Scientist: Which surface does this nanobody cover on the stress responsive protein from Chloroflexota? Here are the sequences, each numbered sequentially, without antibody numbering.

Target: MIQHIVLFRLNESVDDLLVSDLMANFEALPAAIPEIEHLEVARDIVGRPVSCHFGLVSRFADREALQRYQAHPVHVAAFERTKAHLDHMLVLDYELEA

Starting binder: QVQLQESGGGLEQPGGSLRLSCATSGVGFSIIAMGWYRQAPGKQRELVATFFSDGSTIYADFVEGRFTISRDNAKNTVYLQMNGLRPEDTAVYYCHAFVRYLSGGRSALYWGQGTQVTVSS

In silico complex, binder last:
Amino acid sequence: MIQHIVLFRLNESVDDLLVSDLMANFEALPAAIPEIEHLEVARDIVGRPVSCHFGLVSRFADREALQRYQAHPVHVAAFERTKAHLDHMLVLDYELEA
Amino acid sequence: QVQLQESGGGLEQPGGSLRLSCATSGVGFSIIAMGWYRQAPGKQRELVATFFSDGSTIYADFVEGRFTISRDNAKNTVYLQMNGLRPEDTAVYYCHAFVRYLSGGRSALYWGQGTQVTVSS
């Protein structure tokens, strides 16, 4: 089982409505992508200088499932919409014990 | 917390019908989407149908109009009416729900335990 964590820091012009719209694109993924074992989409609530705006916590059976997820057209579309407003992102992938 | 309970599976003959139900329990959330995936032995899990909070639905191509997903507006419960059953519909059917918590900007995916559907050959 692989835990896949992504944190998005967006550009200064981004407002709360845009963040909600971008999160909604990722909320559509479980209906389209069977490889998703778990998905959580969450907004930052503290707003520190080092904070992201929102993030994803997801799980996949193995590295091959993660690769198919990342290449899936619905995921690619959601990521590209976020990328258009992205300052930077951080990614953490690690194994979970079965 | 959010829990999903499936029911309505069982054994049926080809051409027969079954009705699956999935009830969500818990408080402090709204439903973004609910539906079913299925998994046959040795196969990957595949989408069957999803009901979205705006009333829209999607179905996998293999459904071919045989299944209908619906929601009880009062109870956060969805139903899958399965007509024209075929032996290839034999699988464990898993309810899923994607929910948004009302207290914060968090949404998460939950799964039921699965219910067996068997269509004799």

Colleague: It covers a helical stretch bearing target Glu27, Pro30 and Ala31, the following loop, and a strand from Glu37 to Arg43, along which the binder's CDR3 runs. All structures and outcomes here are computed, not measured.

Scientist: Each trial edits the best binder so far, the template. What about F52Y+S107G? Phe52 in CDR2 rests on target Ala31. Ser107 in CDR3 packs against and hydrogen-bonds to target Glu27, and pairs backbones with Val41.

Colleague: Predicted affinity is far lower. Tyr52 still meets Ala31, but Gly107 keeps only the backbone bond. Losing the serine hydroxyl and loosening the loop may be costly, though the tyrosine could contribute.

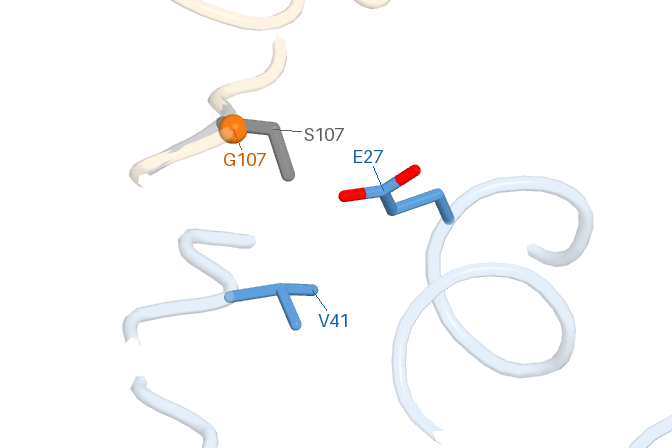
S107G near target Glu27 and Val41, with the old side chain gray, the new orange and target residues blue. Each close-up shows one of several predicted models, with close polar atoms joined by dashes; the description keeps to bonds found in a majority of the models.

Scientist: And R106H+L109F, both in CDR3? Arg106 forms a salt bridge with target Glu40 and touches Ala42. Leu109 lies against target Pro30 and makes a backbone hydrogen bond with Leu39.

Colleague: The pair is predicted to bind much worse. His106 retains only Ala42, while Phe109 keeps leucine's contacts and adds packing on Leu39. The missing salt bridge is a plausible cause, but the bulky ring may also fit poorly.

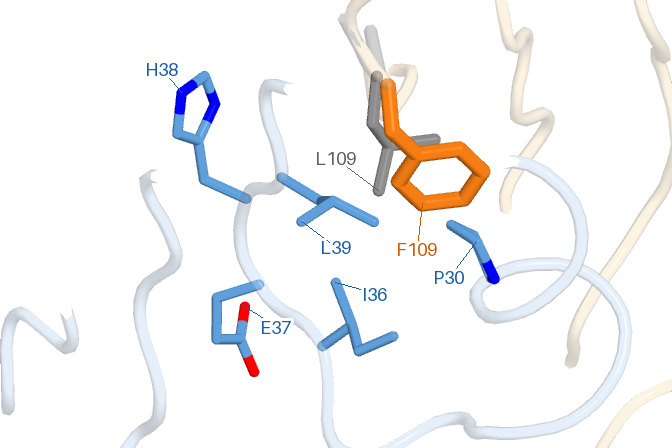
L109F beside target Pro30 and Ile36 through Leu39.

Scientist: What does G105Q do? Gly105 in CDR3 hydrogen-bonds to target Arg43, backbone to backbone.

Colleague: It is predicted to be neutral, so the template stays. Gln105 makes the same bond and nothing more, suggesting room for a side chain that contributes little.

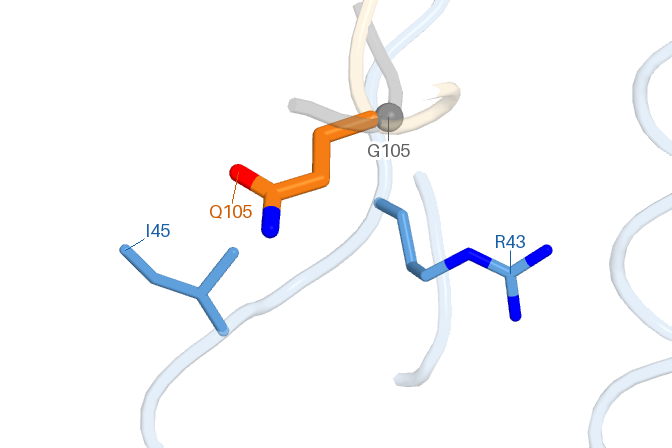
G105Q with target Arg43 and Ile45.

Scientist: How about S30D+A33S? Neither of these CDR1 residues has a lasting contact with the target.

Colleague: This design ranks better and becomes the template. The new residues make no lasting contact either, so the interface doesn't explain the gain.

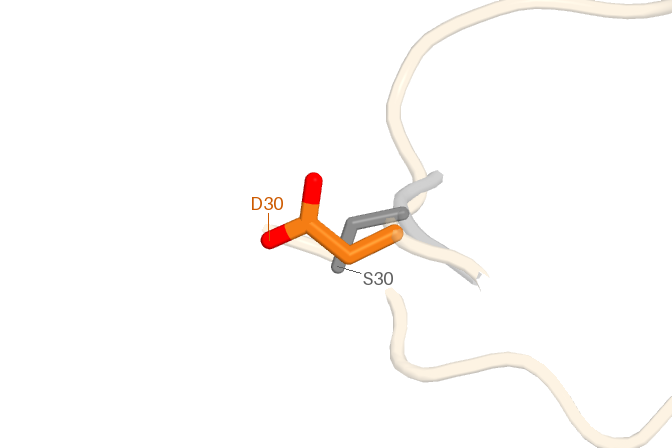
S30D, with no target residue close enough to draw.

Scientist: R100G replaces a CDR3 arginine that forms a salt bridge with target Glu27. What happens?

Colleague: It is predicted to destabilize the complex. Gly100 has no persistent contact, and binder Ile32 also comes off Glu27. The arginine probably both balances that charge and helps hold neighboring residues in place.

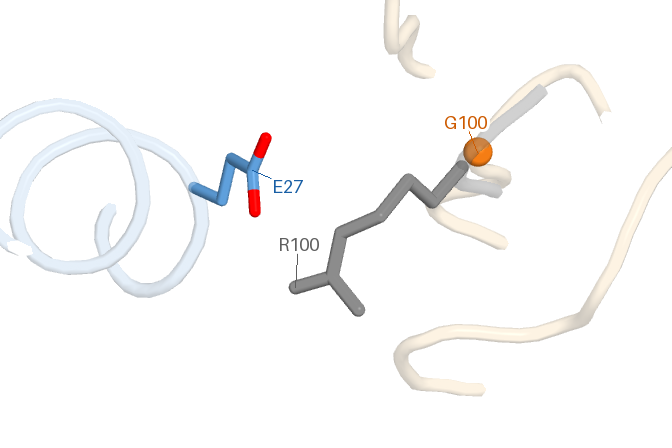
R100G and target Glu27.

Scientist: Take R106D+L109Y, which changes the arginine paired with target Glu40 and the leucine on Pro30.

Colleague: It ranks far worse, and no binding arrangement is predicted with confidence. Aspartate could repel Glu40, and tyrosine could crowd the leucine's site, but those effects can't be separated.

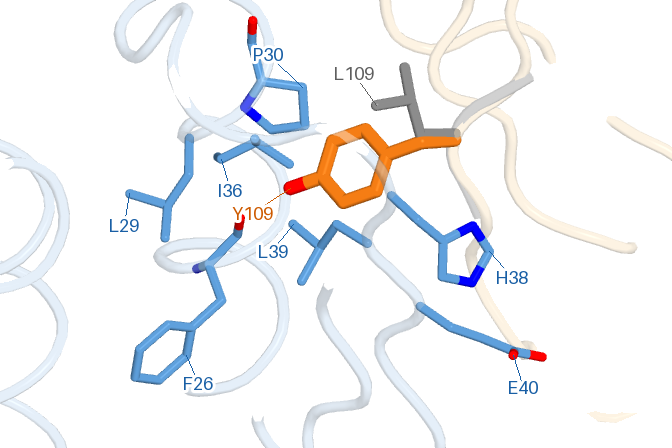
L109Y overlaid on the template's pose, with target residues including Phe26, Pro30 and Leu39.

Scientist: What of F98H+G105P? Phe98 in CDR3 packs against target Glu27, Pro30 and Leu39, while Gly105 has its backbone bond to Arg43.

Colleague: Together they are predicted to be strongly deleterious. Yet His98 touches the same residues, and Pro105 keeps the bond while adding contact with target Arg43 and Ile45. Contacts alone don't account for this. Histidine may be too polar for the patch, or proline may strain the loop.

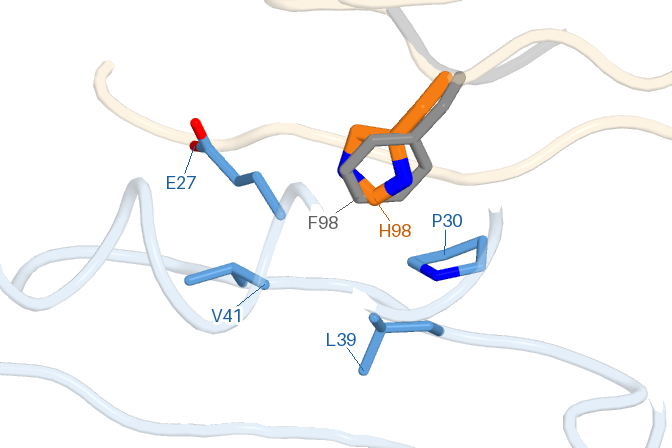
F98H among target Glu27, Pro30, Leu39 and Val41.

Scientist: And F52A+R106S, shortening the residues that meet target Ala31 and Glu40?

Colleague: Predicted affinity is much lower. Ala52 only grazes Ala31. Ser106 gives up the salt bridge and bonds to the backbone of target Arg43, while binder Gly105 loses its own bond there. That new hydrogen bond seems a poor trade for the lost packing and charge pairing.

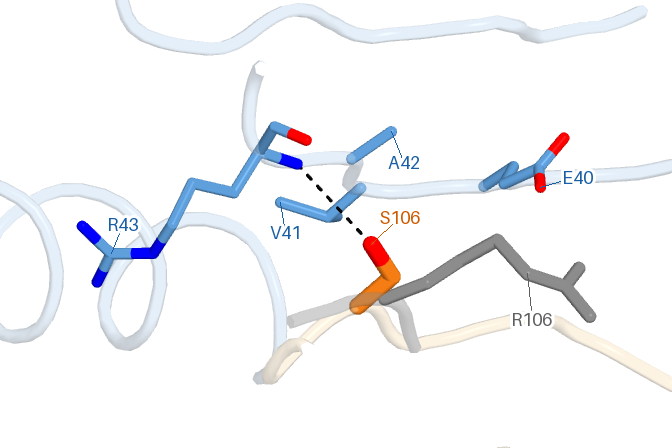
R106S along target Glu40, Val41, Ala42 and Arg43.

Scientist: G105T+L109E alters residues whose backbones bond to target Arg43 and Leu39, with the leucine also covering Pro30. How does it fare?

Colleague: It is predicted to bind far worse, with no reliable placement on the target. Burying a carboxylate against nonpolar Pro30 is likely expensive, although branched threonine might also disturb the loop.

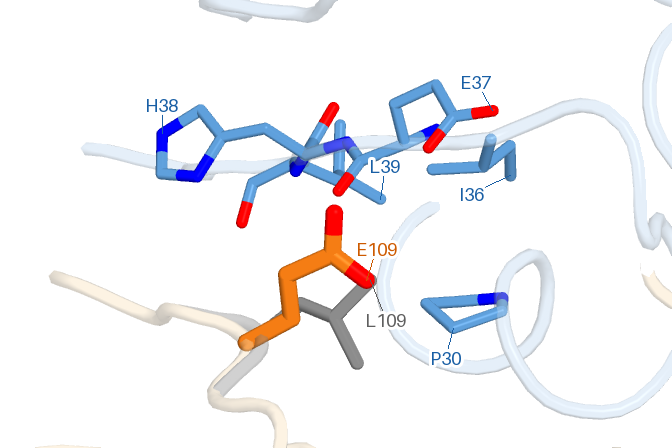
L109E superimposed on the template's pose, near target Pro30 and Ile36 through Leu39.

Scientist: What about G105D+S107H? The glycine bonds to target Arg43, and the serine to Glu27 and Val41.

Colleague: These edits are predicted to destabilize the complex greatly, leaving the binder's position uncertain. Histidine may be too large for the serine's space, and aspartate brings negative charge to an already acidic surface. Either could be responsible.

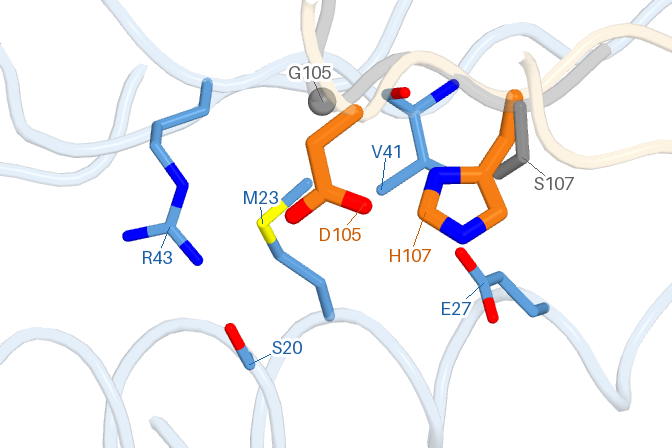
S107H and G105D placed on the template's pose, with target Ser20, Met23, Glu27, Val41 and Arg43.

Scientist: And F98M alone, replacing the ring that lies on target Glu27, Pro30 and Leu39?

Colleague: Predicted affinity is higher, and the edit joins the template. Met98 keeps Glu27 and Leu39 but leaves Pro30. Binder Leu109 now packs on Leu39 too, while binder Ala108 loses touch with Glu40. A flexible nonpolar chain may let the neighboring leucine settle more snugly.

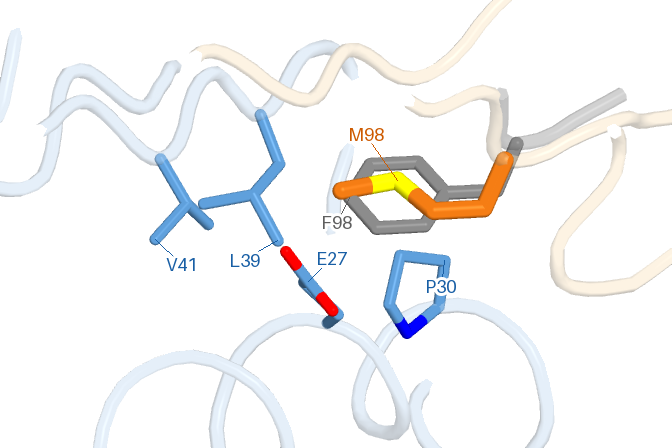
F98M with target Glu27, Pro30, Leu39 and Val41.

Scientist: S107L changes only the serine that hydrogen-bonds to target Glu27 and Val41. What is the result?

Colleague: It ranks far worse, and the predicted docking is unreliable. Leucine is bulkier and cannot hydrogen-bond through its side chain. Along with the glycine and histidine variants, this suggests a site suited to a small hydrogen-bond donor.

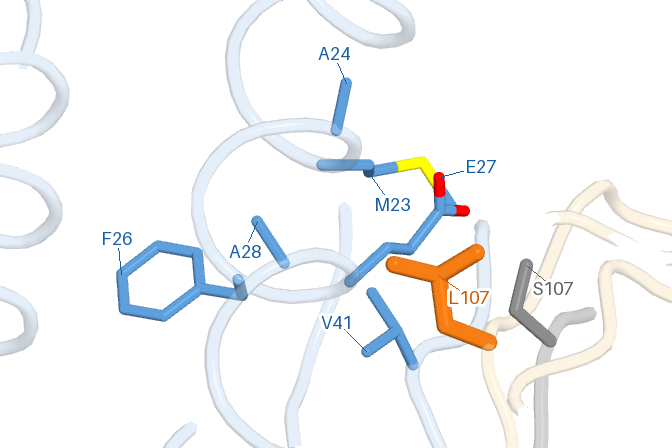
S107L overlaid on the template's pose, near target residues including Met23, Glu27 and Val41.

Scientist: How does L109P do? In this template, Leu109 nestles against target Pro30, His38 and Leu39, and bonds to the backbone of Leu39.

Colleague: The edit is predicted to be highly deleterious, and no trustworthy pose emerges. Proline lacks a backbone NH and constrains the chain, so it probably disrupts strand pairing as well as leucine's packing.

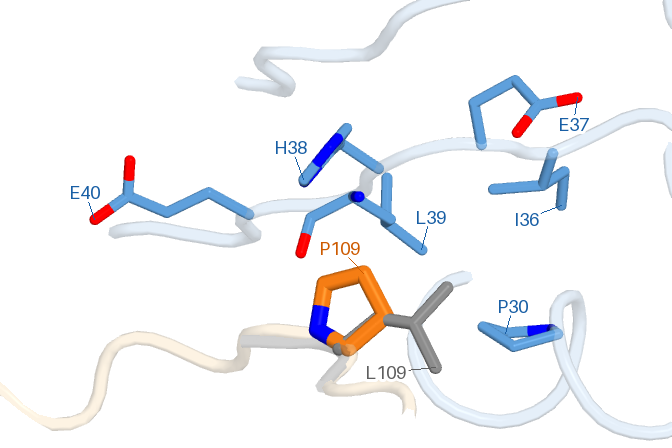
L109P set onto the template's pose, beside target Pro30 and Ile36 through Glu40.

Scientist: And L109A, trimming that same leucine on target Pro30, His38 and Leu39?

Colleague: It is predicted to bind much worse. Ala109 preserves the backbone bond and touches Pro30, but no longer packs on His38 or Leu39. Binder Met98 picks up Pro30 and binder His96 reaches Ala31, apparently without compensating. The leucine side chain itself seems to matter.

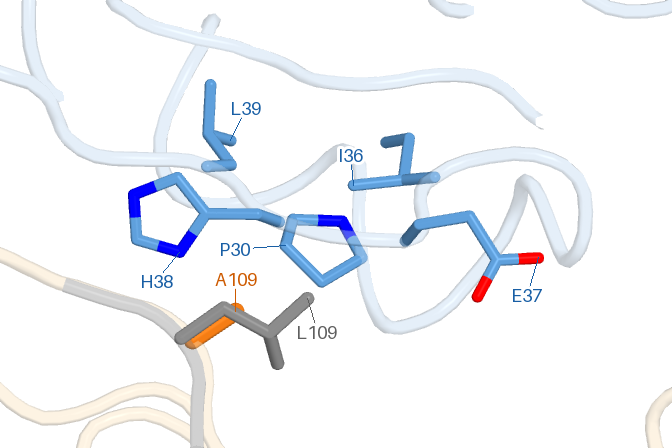
L109A facing target Pro30 and Ile36 through Leu39.

Scientist: What happens with M98E+L109F? Both original residues pack on target Leu39, the methionine also on Glu27 and the leucine on Pro30 and His38.

Colleague: Predicted affinity is far lower, with no dependable pose. Glu98 would put a negative charge beside Glu27 and nonpolar Leu39. Phenylalanine may add to the cost, since it also appears in an earlier losing pair.

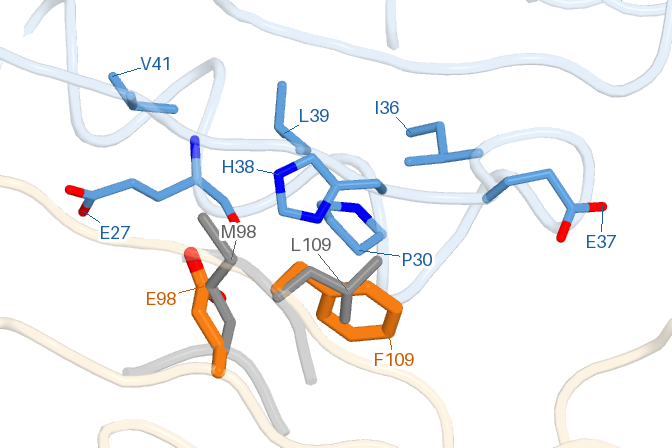
L109F and M98E with target residues including Glu27, Pro30, His38 and Leu39.

Scientist: And D54G+I58K in CDR2? Asp54 has no lasting target contact, and Ile58 just brushes target Ala31.

Colleague: The pair is predicted to be beneficial and is carried forward. Gly54 stays clear of the target, and Lys58 merely skims target Ala32, so direct contacts explain little. Both edits make the binder more positive, which might suit this acidic surface, although the earlier gain with S30D+A33S argues against a simple charge rule.

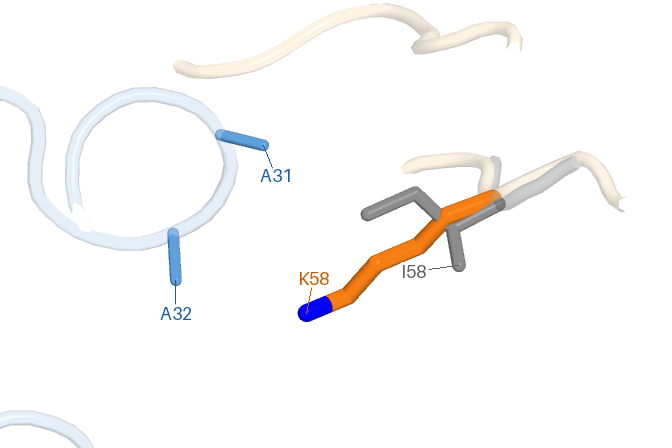
I58K near target Ala31 and Ala32.

Scientist: Which design is best overall?

Colleague: The one carrying S30D+A33S+D54G+I58K+F98M. It is predicted to bind far better than the starting nanobody, with a confidently modelled interface.

Its sequence: QVQLQESGGGLEQPGGSLRLSCATSGVGFDIISMGWYRQAPGKQRELVATFFSGGSTKYADFVEGRFTISRDNAKNTVYLQMNGLRPEDTAVYYCHAMVRYLSGGRSALYWGQGTQVTVSS

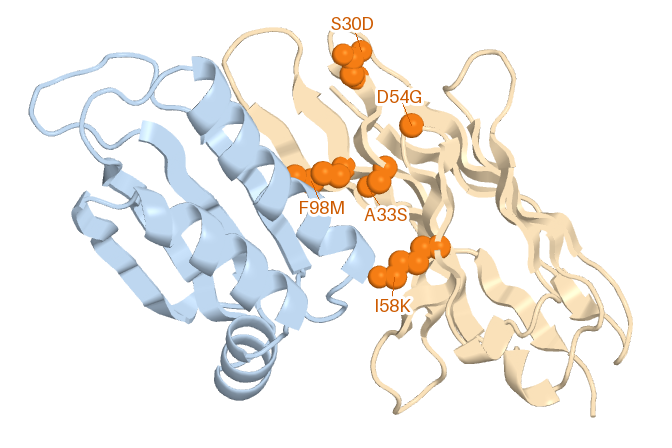
The whole final complex, with the target pale blue, the binder pale orange and side chains that differ from the start as orange spheres.

Scientist: So what does this target want from a binder?

Colleague: The predictions favor a CDR3 that pairs with the target's strand, using the backbones of binder positions 105, 107 and 109 against Arg43, Val41 and Leu39. They favor leucine at 109 and flexible, nonpolar methionine at 98 over the patch around target Pro30 and Leu39, with small, polar Ser107 and positive Arg100 meeting target Glu27. Binder Arg106 opposite Glu40 and Phe52 on Ala31 also look worth keeping, though they are changed only in paired edits. The binder's framework residues Tyr37, Arg45 and Trp111 hold the stretch from target Pro30 to Glu37, but go untested.

Position 105 tolerates glutamine, and residues at the margins of the interface leave room for improvement. The predictions disfavor bulk at 107, alanine or proline at 109, and removing the arginine at 100. Less certainly, they warn against aromatic rings at 109 and acidic side chains at 98, 106 or 109.